# Design review of a minibinder against a cyanobacterial anti-sigma factor antagonist

The starting design was an 81-residue minibinder that laid its third and fourth helices across a mostly helical face of its target, an anti-sigma factor antagonist from unclassified Cyanobacteriota.

Target sequence: MIFDELPGNATTETQAIRIEARPLEACIVLDLHGDQFTYPYTSSLKTHVETLIEQGHSKFVLNFSDIKMVDSFGLATILSAMKLARAAGGNLALCGVSEAVEKLVKLTHLERVLDIWPNESQAAYYLSN

Starting binder sequence: DSLEEAEELLEELFNDDGNDDEVIDELMDLLKNGDPDSISEEVFIILVEGYLESDDEEGEEIFARILSALIEIAEEKEEEQ

Predicted complex (target, then binder):
């Protein structure tokens, strides 16, 4: 028996995020465009950070203003990016984090290790000082 | 005792010897059966510090799987309020 469920039953929204890099002071801001920073679409962040480190950058602000949901893989990727930045002699901070994402960060106790700021200007100032 | 067991399992996971699915299962059983309030926070600190100190590229997936399990445990506790 063959099911033909796809035409009438599927919600087929595939969500990849788009990452844009732009300079701000001594930092690079990475704008995450999309709704969800979740598996399997999180690995592009690590690739962007690696490429920018090869170009001599080490201070990164992740702008989460568009992101409504993060899962454990997204959190792990954020920490990987932070680890790469620190190994390069810099650091990584977040801004624009929603209430829902902040709740997940608190639930996982990651507020102890993630540097989260209300906006990119404060995050960039933190990373420069 | 349970914290010491968790520390040993986490160290095994982030070494070459520690990429075993059986070690992950044992850690999850330990976390599920322990006192989640006291074990979870200290395990998170050790997990995160170990991951940040590690050079293991494969450690990201292991970290995410453990974190997912800990999130589930923590969410179950909030629902019991």
């Amino acid at each position: 028996m063959i099911f033909d469920e796809l035409p009438g039953n599927a919600t087929t929204e595939t969500q990849a995020i788009r990452i844009e890099a732009r300079p701000l002071e001594a930092c690079i801001v990475l704008d995450l465009h999309g709704d969800q920073f979740t598996y399997p679409y999180t690995s592009s962040l690590k690739t962007h950070v690696e490429t920018l480190i090869e170009q001599g950058h080490s201070k990164f602000v992740l702008n989460f203003s568009d992101i409504k949901m993060v899962d454990s893989f997204g959190l792990a990727t954020i920490l990987s990016a932070m680890k790469l930045a620190r190994a390069a002699g810099g650091n990584l901070a977040l801004c624009g984090v929603s209430e829902a994402v902040e709740k997940l960060v608190k639930l996982t106790h990651l507020e102890r290790v993630l540097d989260i700021w209300p906006n990119e200007s404060q995050a960039a100032y933190y990373l420069s000082n | 005792d349970s914290l010491e067991e968790a520390e040993e399992l986490l160290e095994e996971l982030f070494n070459d010897d520690g990429n075993d699915d059986e070690v992950i299962d044992e850690l999850m059983d330990l976390l599920k059966n322990g006192d989640p309030d006291s074990i979870s926070e200290e395990v998170f600190i050790i997990l995160v510090e170990g991951y940040l100190e590690s050079d293991d590229e494969e450690g990201e997936e292991i970290f995410a799987r453990i974190l997912s399990a800990l999130i589930e445990i923590a969410e179950e506790k909030e629902e019991e309020q």

Binder helix 3 ran from the target's His109 and Arg112, past Leu110 and Leu79, to Lys83. Helix 4 began beside the target's Lys46, Thr77 and Ser80, then crossed Ser72 to reach Leu104 and Leu107.

All structures and binding changes here were computed, not measured. Each trial edited the working design, the best so far, which was initially the starting sequence.

## Trial 1: Glu60 to Leu, Glu75 to Phe

On binder helix 4, Glu60 formed a salt bridge with target Lys46, touched Ala76 and hydrogen-bonded to Thr77 and Ser80. Binder Glu75 rested against target Leu107. According to the structural model, the edits decreased binding, and they were dropped.

Phe75 still met target Leu107, but Leu60 kept only the Ala76 contact. Losing the polar network probably mattered, since a leucine side chain offers neither charge nor hydrogen bonds.

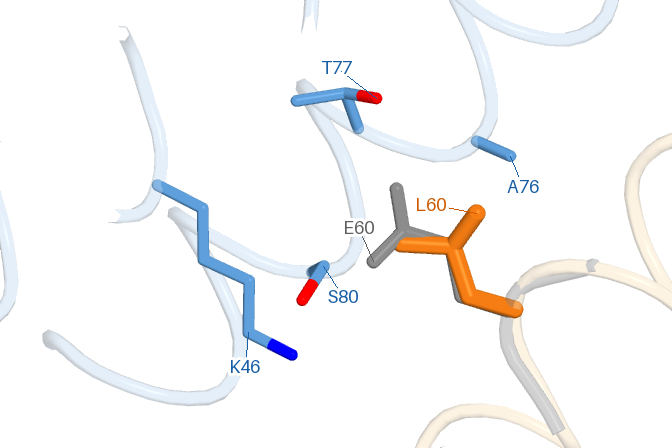
Glu60 to Leu beside target Lys46, Ala76, Thr77 and Ser80, with the old side chain gray, the new one orange and target residues blue. These views use one predicted model apiece and draw its polar contacts as dashes; the text counts only contacts that most of the models share.

## Trial 2: Glu41 to Tyr, Leu67 to Thr

Glu41, on helix 3, touched target His109 and paired with Arg112. Leu67, on helix 4, lay against target Ser72, Leu75 and Thr108. Carrying both edits, the binder was predicted to be far weaker than the working design, which stayed.

Tyr41 retained only the His109 contact and Thr67 only Ser72, while binder Ile45 also left target Arg112. Loosening both helices at once may explain the large drop.

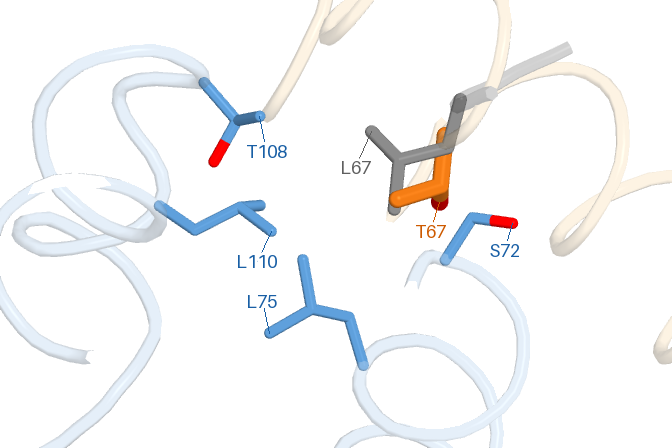
Leu67 to Thr with target Ser72, Leu75, Thr108 and Leu110.

## Trial 3: Phe44 to Ser, Glu60 to Ser

The Phe44 ring on helix 3 covered target Thr108 and His109, while Glu60 linked target Lys46, Thr77 and Ser80. The variant's predicted engagement with the target faded, and it was set aside.

Ser44 touched target His109 and hydrogen-bonded to the Thr108 backbone, but Ser60 only grazed target Ala76 and Ser80. Serine was probably too small to replace either the ring's surface or the glutamate's reach.

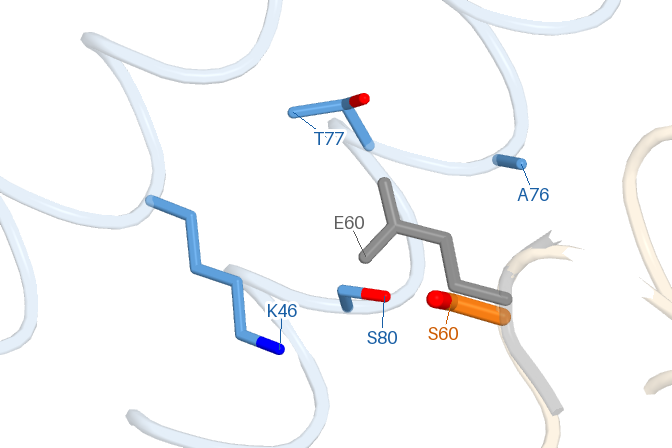
Glu60 to Ser with target Lys46, Ala76, Thr77 and Ser80.

## Trial 4: Ile71 to Trp, Glu78 to Trp

On helix 4, Ile71 sat among target Ser72, Leu104 and Thr108, and Glu78 brushed target Leu107. The edits were computed to be strongly unfavorable for binding and were not kept.

The variant could not be placed reliably, so its contacts were unknown. Tryptophan may have been too bulky for the space isoleucine filled.

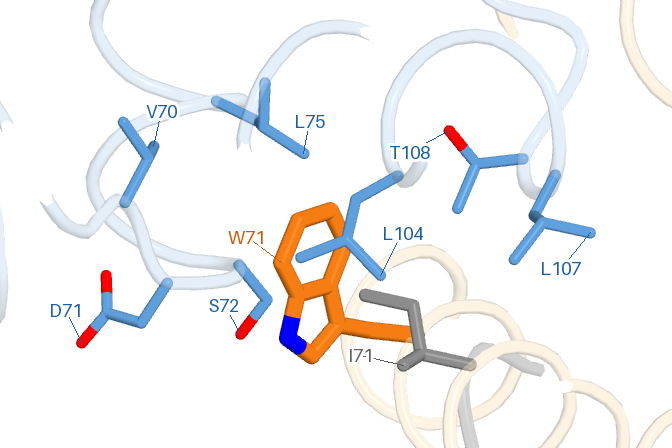
Ile71 to Trp amid target residues including Ser72, Leu104, Leu107 and Thr108.

## Trial 5: Glu41 to Gln, Ala64 to Tyr

Glu41 held the salt bridge to target Arg112. Ala64, on helix 4, touched target Phe73 and made a backbone hydrogen bond to Ser72. In the structural model, the edits reduced binding, so the working design stood.

Neutral Gln41 lost the salt bridge. Tyr64 met target Phe73 and Ala76 but gave up the Ser72 bond, and binder Glu60 lost its links to target Ala76 and Thr77. The large ring plausibly crowded its neighbor, though the missing charge could also have contributed.

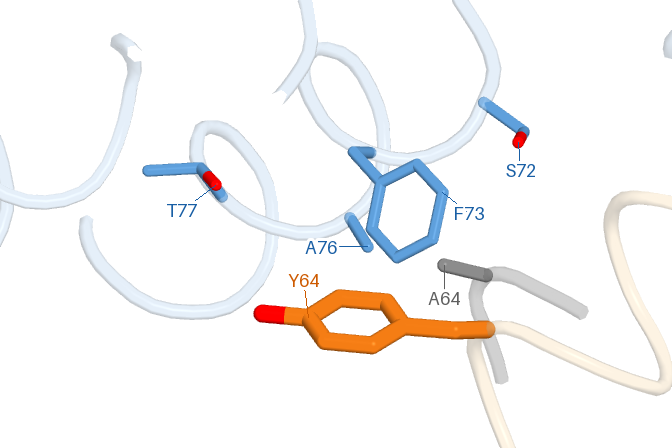
Ala64 to Tyr with target Ser72, Phe73, Ala76 and Thr77.

## Trial 6: Tyr51 to Ile, Glu78 to Asp

Tyr51, on helix 3, leaned on target Leu79, hydrogen-bonded to Ser80 and made a backbone hydrogen bond with Lys83. Binder Glu78 hardly reached target Leu107. With these edits the binder was expected to be much weaker, and both were discarded.

No dependable bound arrangement emerged. Position 51 was the likelier cause, given its many partners and how poorly a branched side chain mimics a flat ring.

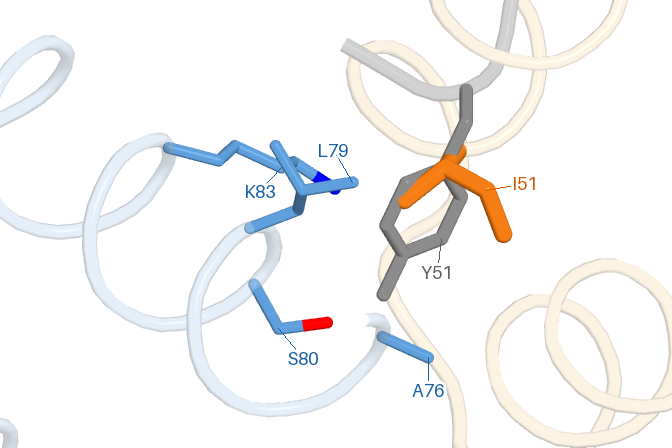
Tyr51 to Ile with target Ala76, Leu79, Ser80 and Lys83.

## Trial 7: Leu52 to Asp, Glu75 to Leu

Leu52, on helix 3, nestled against target Met82 and Lys83, and Glu75 touched target Leu107. This variant's modelled engagement weakened, and it went no further.

Leu75 preserved the Leu107 contact. Asp52 lost target Met82 and touched Lys83 without forming a salt bridge. The loss of nonpolar packing, with no charge pairing in return, probably hurt.

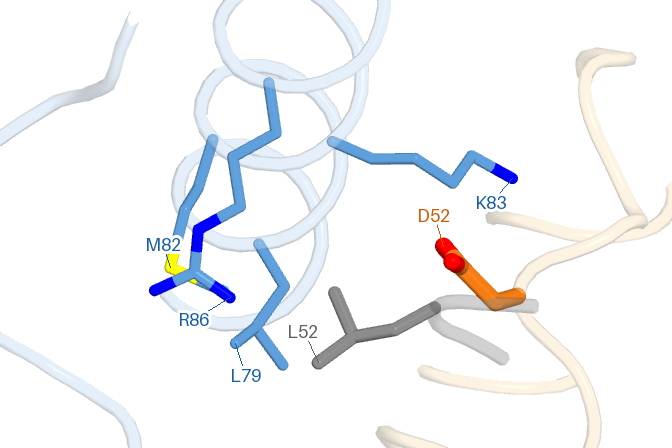
Leu52 to Asp with target Leu79, Met82, Lys83 and Arg86.

## Trial 8: Ile71 to Val, Glu75 to Thr

Ile71 spanned target Ser72, Leu104 and Thr108, while Glu75 met target Leu107. Shortening both was predicted to be unfavorable for binding, and neither edit was retained.

Val71 reached only target Leu104, Thr75 had no lasting partner, and binder Ala64 lost its bond to target Ser72. Even one carbon fewer at position 71 may have left the site underfilled.

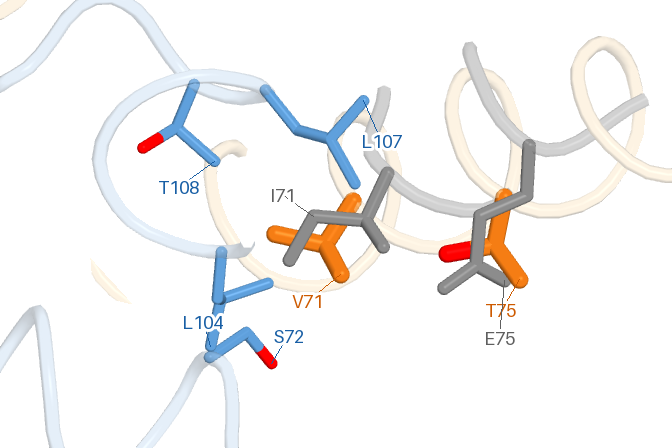
Ile71 to Val and Glu75 to Thr with target Ser72, Leu104, Leu107 and Thr108.

## Trial 9: Ala64 to Trp, Ser68 to Leu

Ala64 sat against target Ser72 and Phe73, and binder Ser68, one turn along, skimmed Ser72. According to the model, the edits sharply decreased binding, and they were rejected.

The binder's placement was too uncertain to assign contacts. Helix 4 probably passed too close to the target here to accommodate two larger side chains.

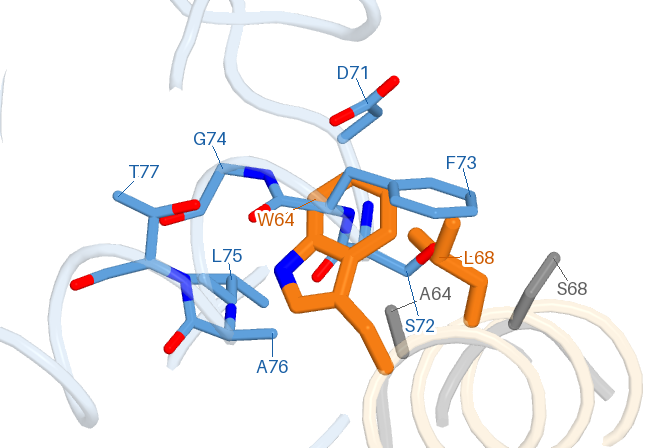
Ala64 to Trp and Ser68 to Leu, overlaid on the working design's pose, with target Asp71 through Thr77.

## Trial 10: Tyr51 to Ser, Asp56 to Ala

Tyr51 engaged target Leu79, Ser80 and Lys83, whereas Asp56, in the loop after binder helix 3, only grazed Lys83. Bearing this pair, the binder was predicted to be far weaker, leaving the working design unchanged.

The prediction settled on no trustworthy pose. Removing the ring at position 51 seemed a likelier cause than trimming a peripheral loop residue.

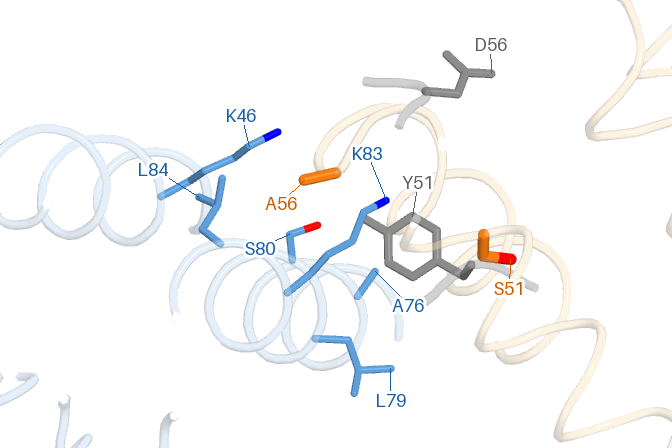
Tyr51 to Ser and Asp56 to Ala, overlaid on the working design's pose, near target Leu79, Ser80 and Lys83.

## Trial 11: Glu41 to Thr, Tyr51 to Leu

Glu41 met target His109 and Arg112, and Tyr51 met target Leu79, Ser80 and Lys83. The variant's computed engagement declined, and it was dropped.

Thr41 kept just a hydrogen bond to target Arg112, and Leu51 made no consistent contact. A new salt bridge from binder Asp55 to target Lys83 apparently could not compensate. Being nonpolar did not seem sufficient at position 51.

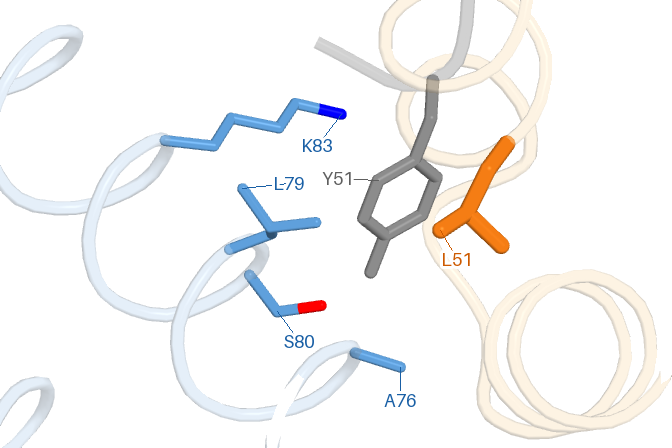
Tyr51 to Leu with target Ala76, Leu79, Ser80 and Lys83.

## Trial 12: Asp55 to Ser, Asp56 to Glu

In the binder loop, Asp55 had no regular target partner and Asp56 lightly touched target Lys83. The edits were predicted to be roughly neutral for binding and were not adopted.

Neither new residue held a contact, suggesting that these side chains contributed little to the interface.

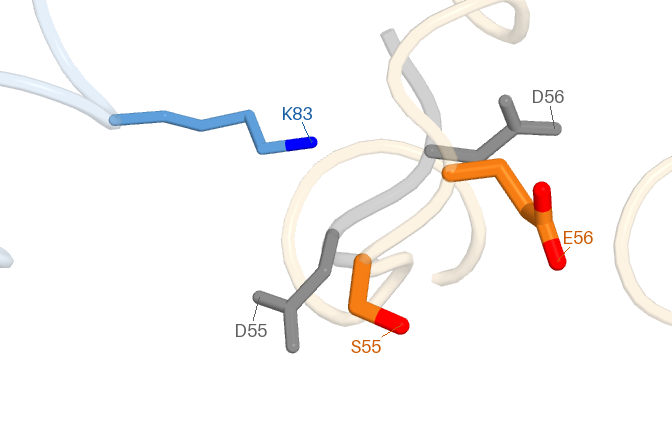
Asp55 to Ser and Asp56 to Glu with target Lys83.

## Trial 13: Ser54 to Gln, Leu67 to Asn

Binder loop residue Ser54 made both backbone and side-chain hydrogen bonds with target Lys83. Leu67 contacted target Ser72, Leu75 and Thr108. In the model, the edits left binding about the same, and the working design remained.

Gln54 kept the backbone bond. Asn67 lost target Leu75 and Thr108 but hydrogen-bonded to Ser72, while binder Tyr51 gained packing and a hydrogen bond at target Ala76. These gains may have offset the losses, so leucine at position 67 did not appear indispensable.

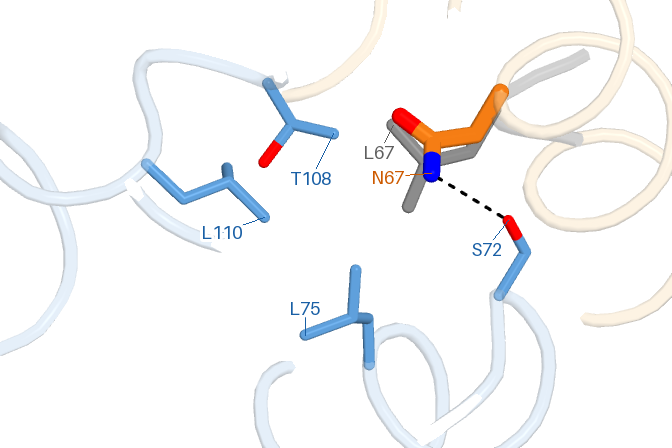
Leu67 to Asn with target Ser72, Leu75, Thr108 and Leu110.

## Trial 14: Glu60 to Ile, Ile71 to Arg

Glu60 bonded to the target's polar Lys46, Thr77 and Ser80, while Ile71 fitted against target Ser72, Leu104 and Thr108. Carrying these edits, the binder was expected to be far weaker, and it was set aside.

Ile60 touched target Lys46, Phe73, Ala76 and Ser80 without polar bonds, and Arg71 kept only Leu104. Binder Glu41 also lost its salt bridge. Both sites were probably mismatched, with a hydrocarbon among polar groups and a charge beside leucines.

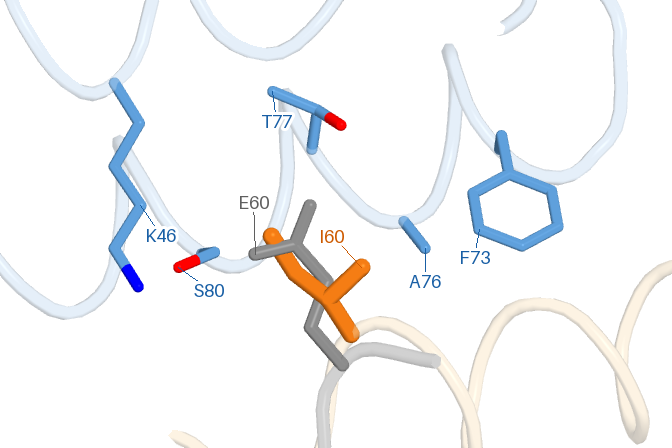
Glu60 to Ile with target Lys46, Phe73, Ala76, Thr77 and Ser80.

## Trial 15: Tyr51 to Gln, Glu78 to Asp

Tyr51 lay on target Leu79 and bonded to Ser80 and Lys83, while Glu78 just reached target Leu107. The variant's predicted hold on the target weakened, and it was not kept.

Asp78 grazed target Lys103. Gln51 preserved both hydrogen bonds but lost target Leu79, and binder Leu52 left target Met82. This suggested that the ring supplied packing that hydrogen bonds could not replace.

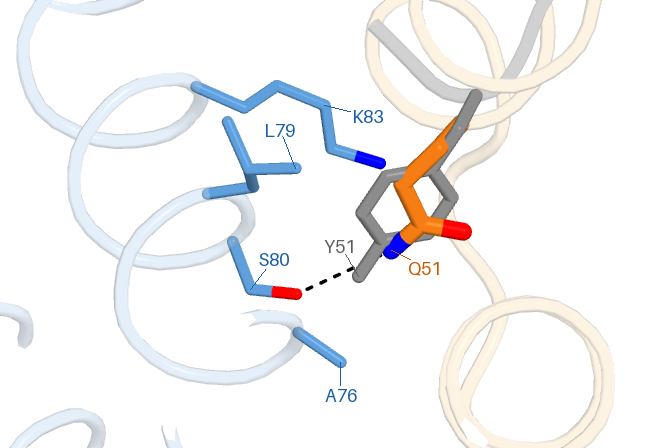
Tyr51 to Gln with target Ala76, Leu79, Ser80 and Lys83.

## Trial 16: Val48 to Thr, Phe63 to Tyr

Val48, on helix 3, touched target Leu110 and Val113. Phe63, on helix 4, covered target Ala76 and Leu79. The edits were predicted to be favorable for binding, and both entered the working design.

Tyr63 kept the ring's partners, while Thr48 retained only target Leu110. Binder Tyr51 lost its hydrogen bond to target Ser80. Each edit introduced a hydroxyl with little change of shape, but the contacts did not explain the gain or show which edit supplied it.

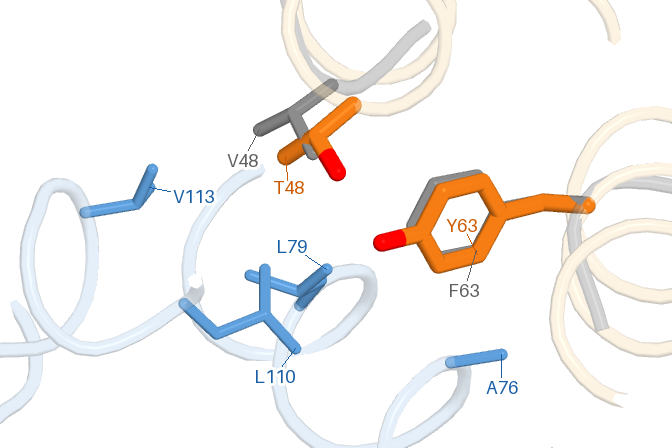
Val48 to Thr and Phe63 to Tyr with target Ala76, Leu79, Leu110 and Val113.

## Trial 17: Gly34 to Ile, Tyr51 to Phe

Gly34 lay in a binder loop with no persistent target contact. Tyr51 now rested on target Leu79 and Lys83, with a backbone hydrogen bond to the latter. According to the structural model, the edits increased binding, and both were carried forward.

Phe51 kept those interactions, Ile34 found no partner, and binder Ile71 picked up contact with target Ser72. The tyrosine hydroxyl, no longer bonded to target Ser80, was probably expendable. Replacing a flexible glycine might also have steadied the binder, so neither edit could take sole credit.

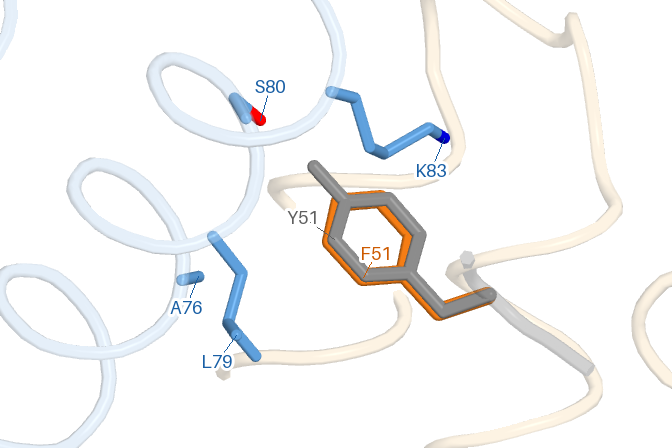
Tyr51 to Phe with target Ala76, Leu79, Ser80 and Lys83.

## The resulting design

The best design combined Gly34 to Ile, Val48 to Thr, Tyr51 to Phe and Phe63 to Tyr. It was predicted to bind far better than the start, with a confidently modelled interface.

Final binder sequence: DSLEEAEELLEELFNDDGNDDEVIDELMDLLKNIDPDSISEEVFIILTEGFLESDDEEGEEIYARILSALIEIAEEKEEEQ

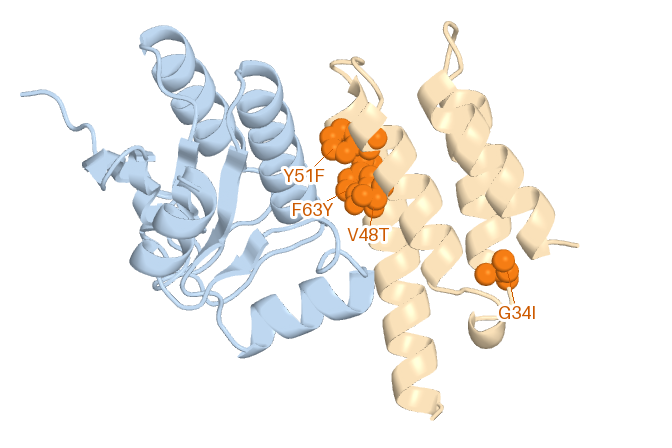
The whole final complex, with the target pale blue, the binder pale orange and side chains that differ from the start as orange spheres.

## What this target wants from a binder

Because edits came in pairs, preferences at single positions remained inferences. On binder helix 3, the predictions favored an aromatic ring at 51 over target Leu79 and Lys83, and variants with Ile, Ser, Leu or Gln there all fared worse. They also favored Glu41 opposite target Arg112, Phe44 over target Thr108 and His109, and nonpolar Leu52 against target Met82. Thr48 and Tyr63 were favored as a pair.

On helix 4, they favored a long, acidic Glu60 for target Lys46, Thr77 and Ser80, small residues at 64 and 68 beside target Ser72, and a medium-sized, nonpolar Ile71 against target Leu104. Position 67 kept leucine, although asparagine was tolerated in one pairing. Loop positions 54 to 56 also allowed some change.

The predictions argued against removing the charges at binder positions 41 and 60 or the rings at 44 and 51, putting an acid at 52, adding bulk at 64, and making 71 larger, smaller or charged.